# Mutating a minibinder against a bacterial DUF4145 protein

On this bacterial DUF4145 domain-containing protein, the binder covers an exposed strand edge, an acidic loop and neighboring helices bearing both nonpolar and charged side chains. The 67-residue minibinder pairs its fourth strand with that edge through backbone hydrogen bonds. All structures and outcomes here are computed predictions, untested by experiment.

Target sequence: MGNELKRDGIAEIISSYSCDACLRIIPIYWDIDGWTGQNVPVVNNPEMIMTVKEDFDFENVPDSIKSEIDEALDCLSVNAYHGFAALCRRSVQAICDNLGADGSTKVQNQITELLEMMGLDKEWEDMAKQIMLTGHDGAHPQLPEVNLKRASVLISLLQDLTYQLYTRPGKIKEAAKLRKEAIQKGK

Starting binder: SNLPRILRIETEDVANYRVITIFFEHRGQTWGLAQRFNKRSGRLVRLVLKLIQSEADVERLRDLIWQ

The two are predicted to dock like this:
């Protein structure tokens, strides 16, 4: 994206650079202090701002759930915290559906049902409930705001929840597979 | 060579993030480089570099890195 200069009312411009190491486009924001000659801006106060999408371990996470979480991370990357929280809540609902909880039951009951069906501990239930509550707050302007601090805790809970349900079991299965292969080679 | 001179380094933790801010001098100008890391992953998630000419610029840098 190149600079766009609108003479009337323009208070800043953007210049773009590429990083030699990572090849990303790096925007530099400048204030306009005035103009010299014909249409040459005098600039100061350079600011470079770079945001990187949060890392998340999707190993062995079903594609439908990965898609929901990936969209939530897009919201987080642009500081859309209420959207992020709502999509985290939506992700918990998708997880419940994926694991076979009754779709006609309220999500809170689905969470409790999964706890019993899969032998999950109370800590899993507490994490899922907090994600649901925070997503509810994000969907209602009268409820407490979802800010950066709350969002950072929320993504950590969602990671722990998906790790326990999908990623860790996948790693255990892979370890067992590799051991079986090693024993067969030893024969 | 034209290496920057580090003036001070500040650290601030909020929730699962850590911000490390390096104030340095280069070619007669003071700069602030703020880096926000997710403490769980250890990954950089936001970076702000800003020319520092006043305390208001320090406040602006802090506001930007915590967005």
């Amino acid at each position: 994206m190149g600079n766009e200069l609108k003479r009337d009312g323009i208070a800043e411009i953007i210049s773009s650079y590429s990083c030699d190491a990572c090849l990303r486009i790096i925007p530099i924001y400048w204030d306009i202090d005035g103009w010299t000659g014909q249409n040459v801006p005098v600039v100061n106060n350079p600011e470079m701002i770079m945001t990187v999408k949060e890392d998340f371990d999707f190993e062995n996470v079903p594609d439908s759930i990965k898609s929901e979480i990936d969209e939530a991370l897009d919201c987080l990357s642009v500081n859309a915290y209420h959207g992020f929280a709502a999509l985290c809540r939506r992700s918990v609902q998708a997880i419940c559906d994926n694991l076979g909880a009754d779709g006609s039951t309220k999500v809170q009951n689905q969470i409790t049902e999964l706890l019993e069906m899969m032998g999950l501990d109370k800590e899993w239930e507490d994490m899922a409930k907090q994600i649901m509550l925070t997503g509810h707050d994000g969907a209602h302007p009268q409820l407490p705001e979802v800010n950066l601090k709350r969002a950072s805790v929320l993504i950590s809970l969602l990671q722990d929840l998906t790790y326990q349900l999908y990623t860790r079991p996948g790693k255990i299965k892979e370890a067992a597979k590799l051991r079986k292969e090693a024993i067969q080679k030893g024969k | 060579s034209n290496l920057p001179r580090i003036l001070r380094i500040e650290t601030e933790d909020v929730a699962n993030y850590r911000v490390i801010t390096i104030f340095f001098e280069h070619r007669g100008q003071t700069w602030g480089l703020a880096q926000r890391f997710n403490k769980r992953s250890g990954r950089l998630v936001r970076l702000v570099l800003k020319l520092i000419q006043s305390e208001a610029d320090v406040e602006r840098l802090r506001d930007l890195i915590w967005q």

Each trial mutates the template, meaning the best binder so far, and is compared with it.

1. What does I22T+V45F do in the second and fourth strands? Result: Computed binding goes down, and the starting design remains the template. Binder Ile22 has no lasting target contact, while Val45 pairs with the backbone of target Val52 and rests against Glu54. The variant cannot be placed reliably, so contacts cannot explain the loss.

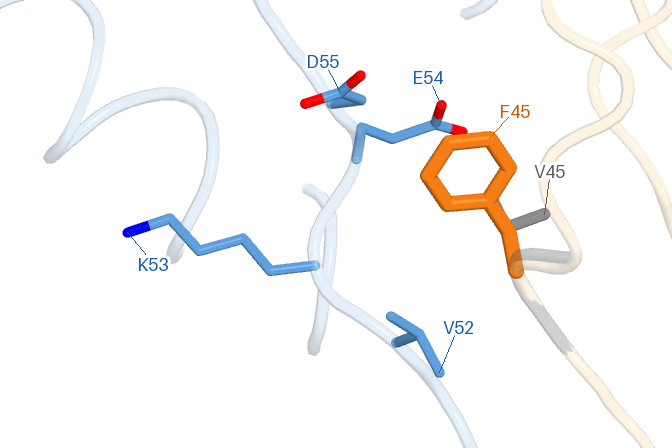
V45F overlaid on the template's pose, with the old side chain gray, the new one orange, and target Val52, Lys53, Glu54 and Asp55 blue. Here and below, any dashes link polar atoms that lie close in one sampled model; the discussion ignores those that don't recur across predictions.

2. How does the loop mutation R43Y fare? Result: Computed binding is about level, and the template stays. Binder Arg43 forms a salt bridge with target Asp55, whereas neutral tyrosine only lies against it. That charge pair appears dispensable.

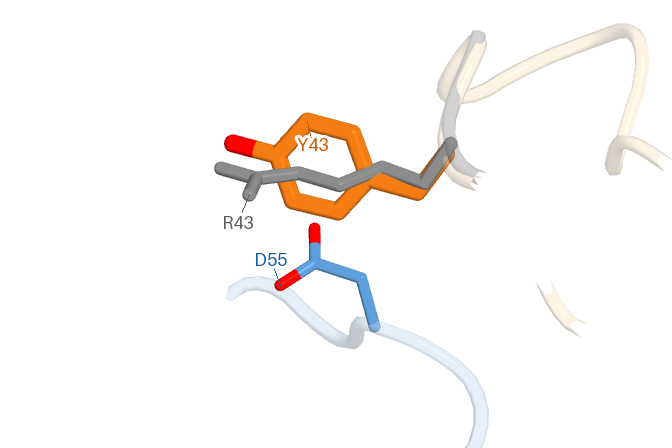
R43Y beside target Asp55.

3. What happens with V14E+R36M+V45F, spread over three strands? Result: The calculation favors it, and it becomes the template. Binder Glu14 adds a salt bridge to target Lys149, which valine only touched. Met36 replaces a charged side chain against target Leu148 with a nonpolar one. Phe45 keeps valine's contacts and extends to target Thr51, Leu76 and Leu148. Each is a plausible chemical match, but this trial cannot divide the credit.

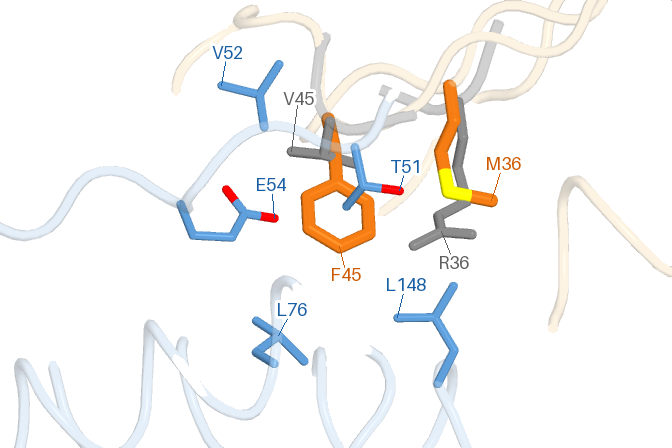
V45F and R36M with target Thr51, Val52, Glu54, Leu76 and Leu148.

4. What does I22T do alone? Result: Computed binding goes up, and Thr22 joins the template. Neither side chain makes steady contact with the target, so the effect is presumably indirect. Elsewhere, binder Asp57 gains a hydrogen bond to target Asn45. The template now holds both mutations from trial 1, suggesting that their value depends on the surrounding sequence.

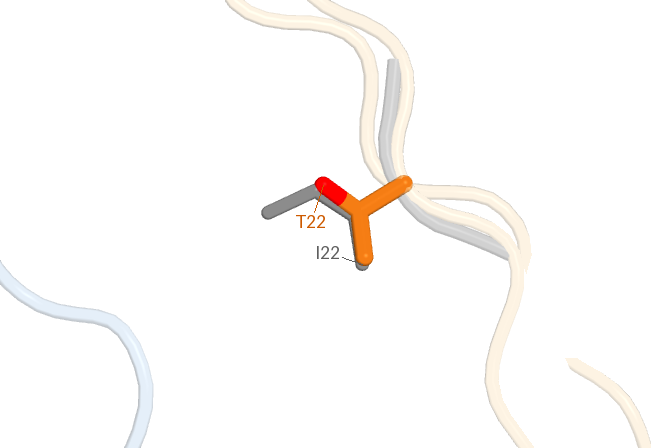
I22T, with the old binder overlaid on the new pose and no target residue close enough to draw.

5. How does L44P+R60P, in a loop and the helix, compare? Result: It is strongly disfavored by the calculation and dropped. In the template, Leu44 grazes target Met50 and Val52, and Arg60 forms a salt bridge with target Glu47. The variant has no dependable pose. Proline restricts the backbone and lacks an amide hydrogen, so it may distort either site.

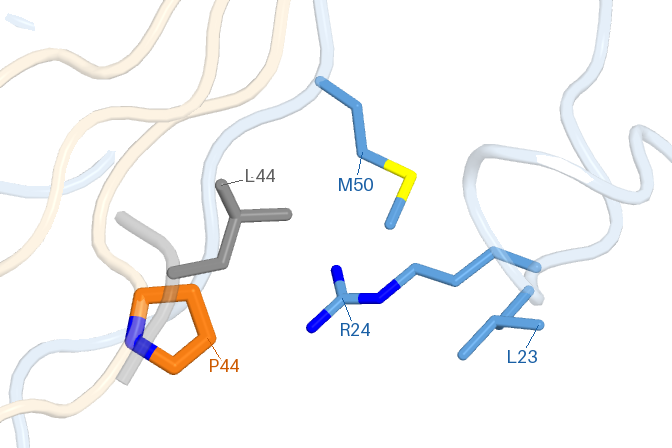
L44P near target Leu23, Arg24 and Met50.

6. What follows from F45A+L47Q in the fourth strand? Result: Computed binding falls steeply, and the template is kept. Alanine removes the ring that reaches the target's leucines, while glutamine puts a polar group where binder Leu47 pairs with the backbone of target Met50. Lost nonpolar packing is a likely cause, though the variant's placement is too uncertain to show it.

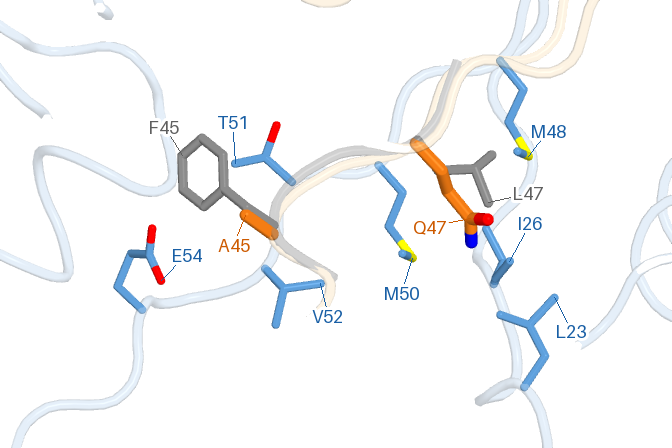
F45A and L47Q overlaid on the template's pose, near target Met48, Met50, Thr51, Val52 and Glu54.

7. Where does E14V+R27Q+F45V lead? Result: The calculation heavily disfavors it, so it is set aside. Binder Val14 loses the salt bridge to target Lys149, and Val45 no longer reaches target Thr51, Leu76 or Leu148. Binder loop position 27 has no steady contact either way, making the two reversions the likelier causes.

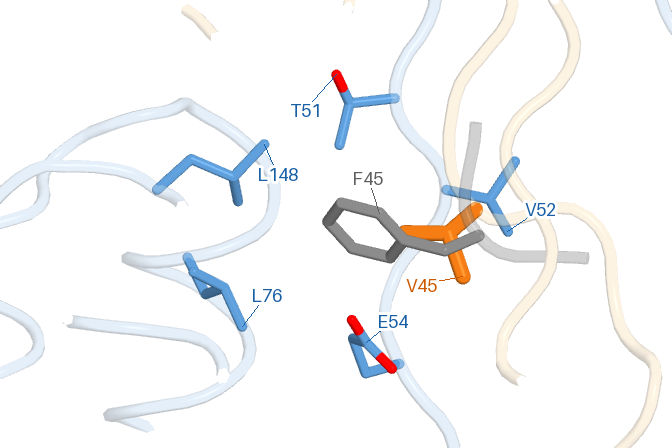
F45V with target Thr51, Val52, Glu54, Leu76 and Leu148.

8. What about N38H in the third strand? Result: Computed binding goes down sharply, and Asn38 stays. Both side chains touch and hydrogen-bond to target Glu54, so local contacts do not explain the drop. Nearby, binder Arg40 loses its hydrogen bond to target Ser156 and its salt bridge with Asp160. Perhaps the bulkier ring disturbs that binder loop.

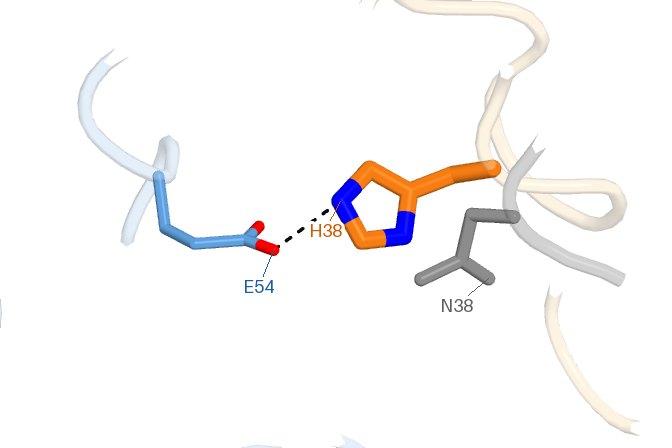
N38H beside target Glu54.

9. What is the effect of R5W in the first strand? Result: The calculation has no clear preference, and the template stands. Neither arginine nor tryptophan engages the target consistently here, which probably explains why such a large chemical change is tolerated.

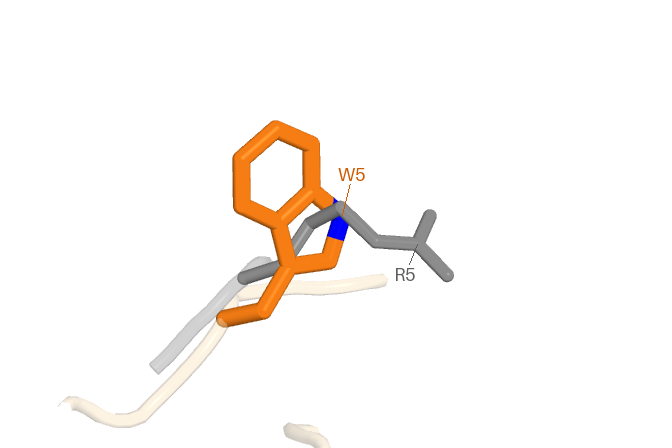
R5W, with no target residue near enough to show.

10. How does F45V fare by itself? Result: Computed binding goes down, so Phe45 remains. Valine preserves the backbone bond to target Val52 but gives up Thr51, Leu76 and Leu148. This isolates a contribution from the ring in this template. The loss is smaller than in trial 7, suggesting that E14V or R27Q also costs something there.

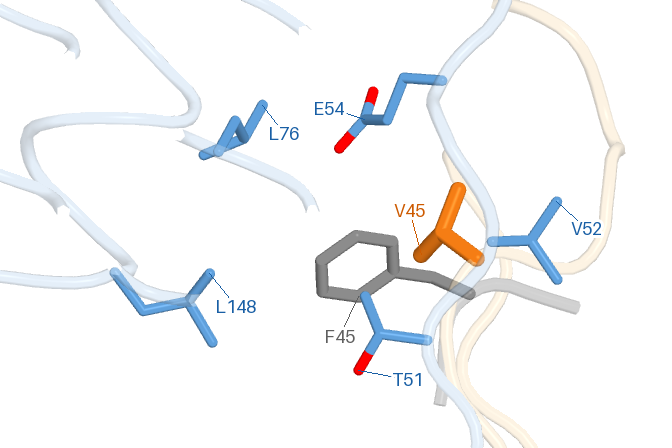
F45V among target Thr51, Val52, Glu54, Leu76 and Leu148.

11. What does L44F do in the loop next door? Result: It is disfavored by the calculation and not retained. Where leucine only brushes target Met50 and Val52, phenylalanine presses against both, plus Arg24. However, binder Asn38 stops packing against target Glu54, so the added bulk may compromise the fit elsewhere.

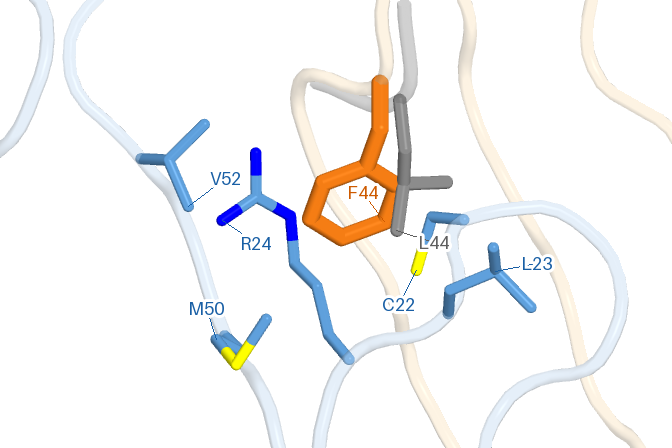
L44F with target Cys22, Leu23, Arg24, Met50 and Val52.

12. How does F45L compare? Result: Computed binding drops a long way, leaving the template unchanged. Like valine, leucine keeps target Val52 and Glu54 but misses Thr51, Leu76 and Leu148, and this time the binder shifts position. Being nonpolar seems insufficient without the ring's reach and shape.

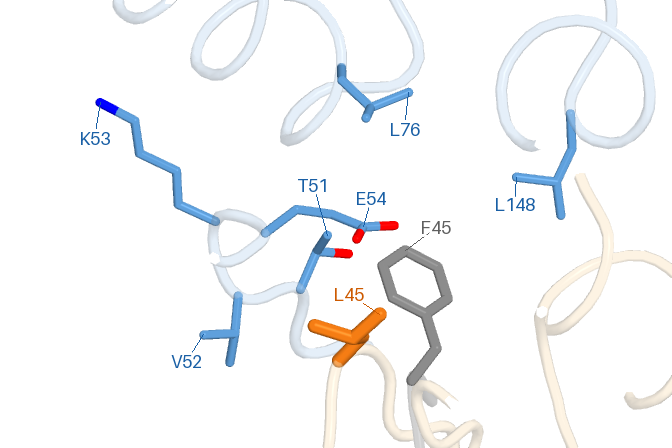
F45L near target Thr51, Val52, Glu54, Leu76 and Leu148.

13. What comes of L47E+D57L, in the fourth strand and the helix? Result: The pair is strongly disfavored by the calculation and discarded. Binder Glu47 keeps its backbone bond and gains a salt bridge with target Arg24, but lies against nonpolar Met48 and Met50. Binder Leu57 cannot make aspartate's hydrogen bond to target Asn45, and binder Arg60 loses its salt bridge with target Glu47. Partly burying a charge, or losing these polar links, could outweigh the gain.

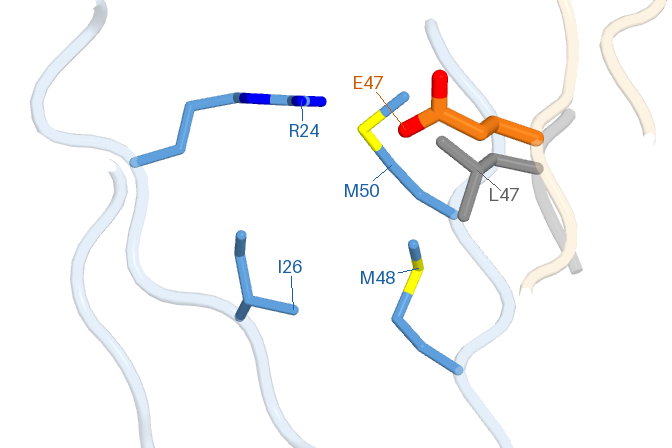
L47E with target Arg24, Ile26, Met48 and Met50.

14. What happens with R40K+L47I+D57Q? Result: Computed binding declines, and none of the three is kept. Binder Lys40 retains bonds to target Ser156 and Asp160 but loses arginine's contact with Gln159. Ile47 adds packing against target Met48 and Met50, and Gln57 still hydrogen-bonds to target Asn45. These modest differences do not single out a cause.

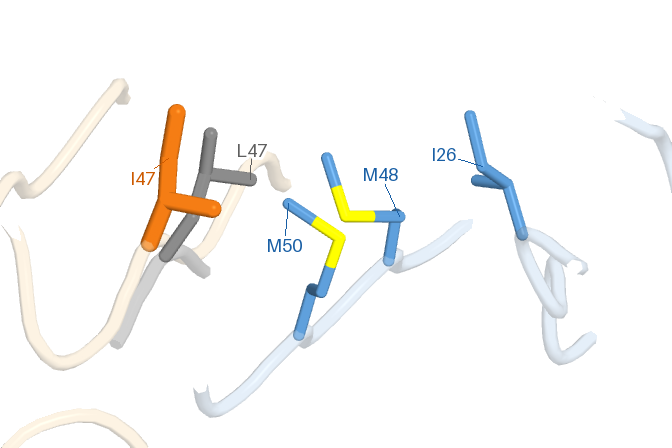
L47I beside target Ile26, Met48 and Met50.

15. How does Y17R+R27Q, in the second strand and a loop, turn out? Result: Computed binding goes up, and both mutations enter the template. Binder Tyr17 hydrogen-bonds to target Glu54 and touches Leu148 and Ser152. Arginine gives up Leu148 but forms a salt bridge with Glu54 and adds a hydrogen bond to Ser152. Binder Gln27 makes no steady contact, so charge pairing is the likelier explanation, although Y17R is not tested alone.

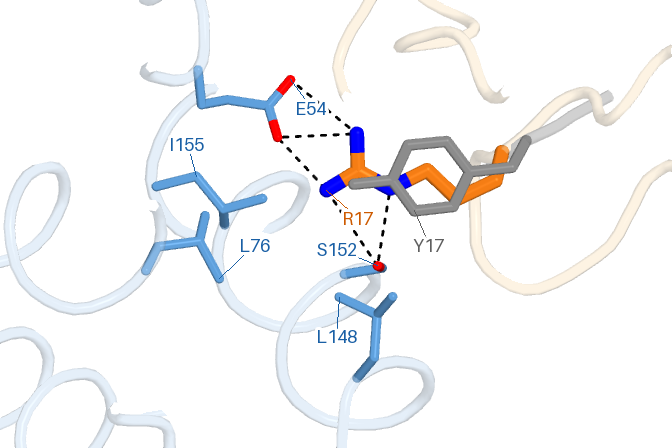
Y17R with target Glu54, Leu76, Leu148, Ser152 and Ile155.

The best design comes from trial 15 and carries V14E+Y17R+I22T+R27Q+R36M+V45F. The calculation favors it far above the start and models its interface confidently.

Final binder: SNLPRILRIETEDEANRRVITTFFEHQGQTWGLAQMFNKRSGRLFRLVLKLIQSEADVERLRDLIWQ

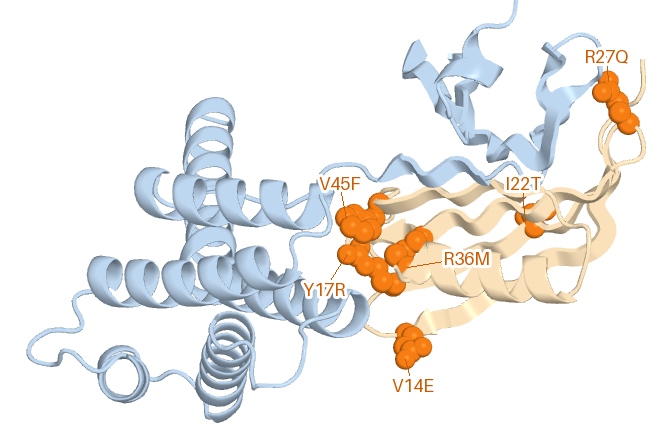
The final complex, with the target pale blue, the binder pale orange and mutated side chains as orange spheres.

What does this target want from a binder? The predictions favor a strand whose positions 45, 47, 49 and 51 pair with the target's backbone. The best-supported side chain is binder Phe45, whose ring reaches target Leu76 and Leu148. Around it, the favored design has Asn38 and Arg17 facing target Glu54, Arg40 facing target Asp160, Glu14 facing target Lys149, and nonpolar Met36 against target Leu148. Of those five, only position 38 is tested alone. Thr22 also helps, without steady target contact.

The predictions disfavor smaller side chains at binder position 45, histidine at 38 and phenylalanine at 44, as well as the tested combinations that introduce prolines or replace Leu47.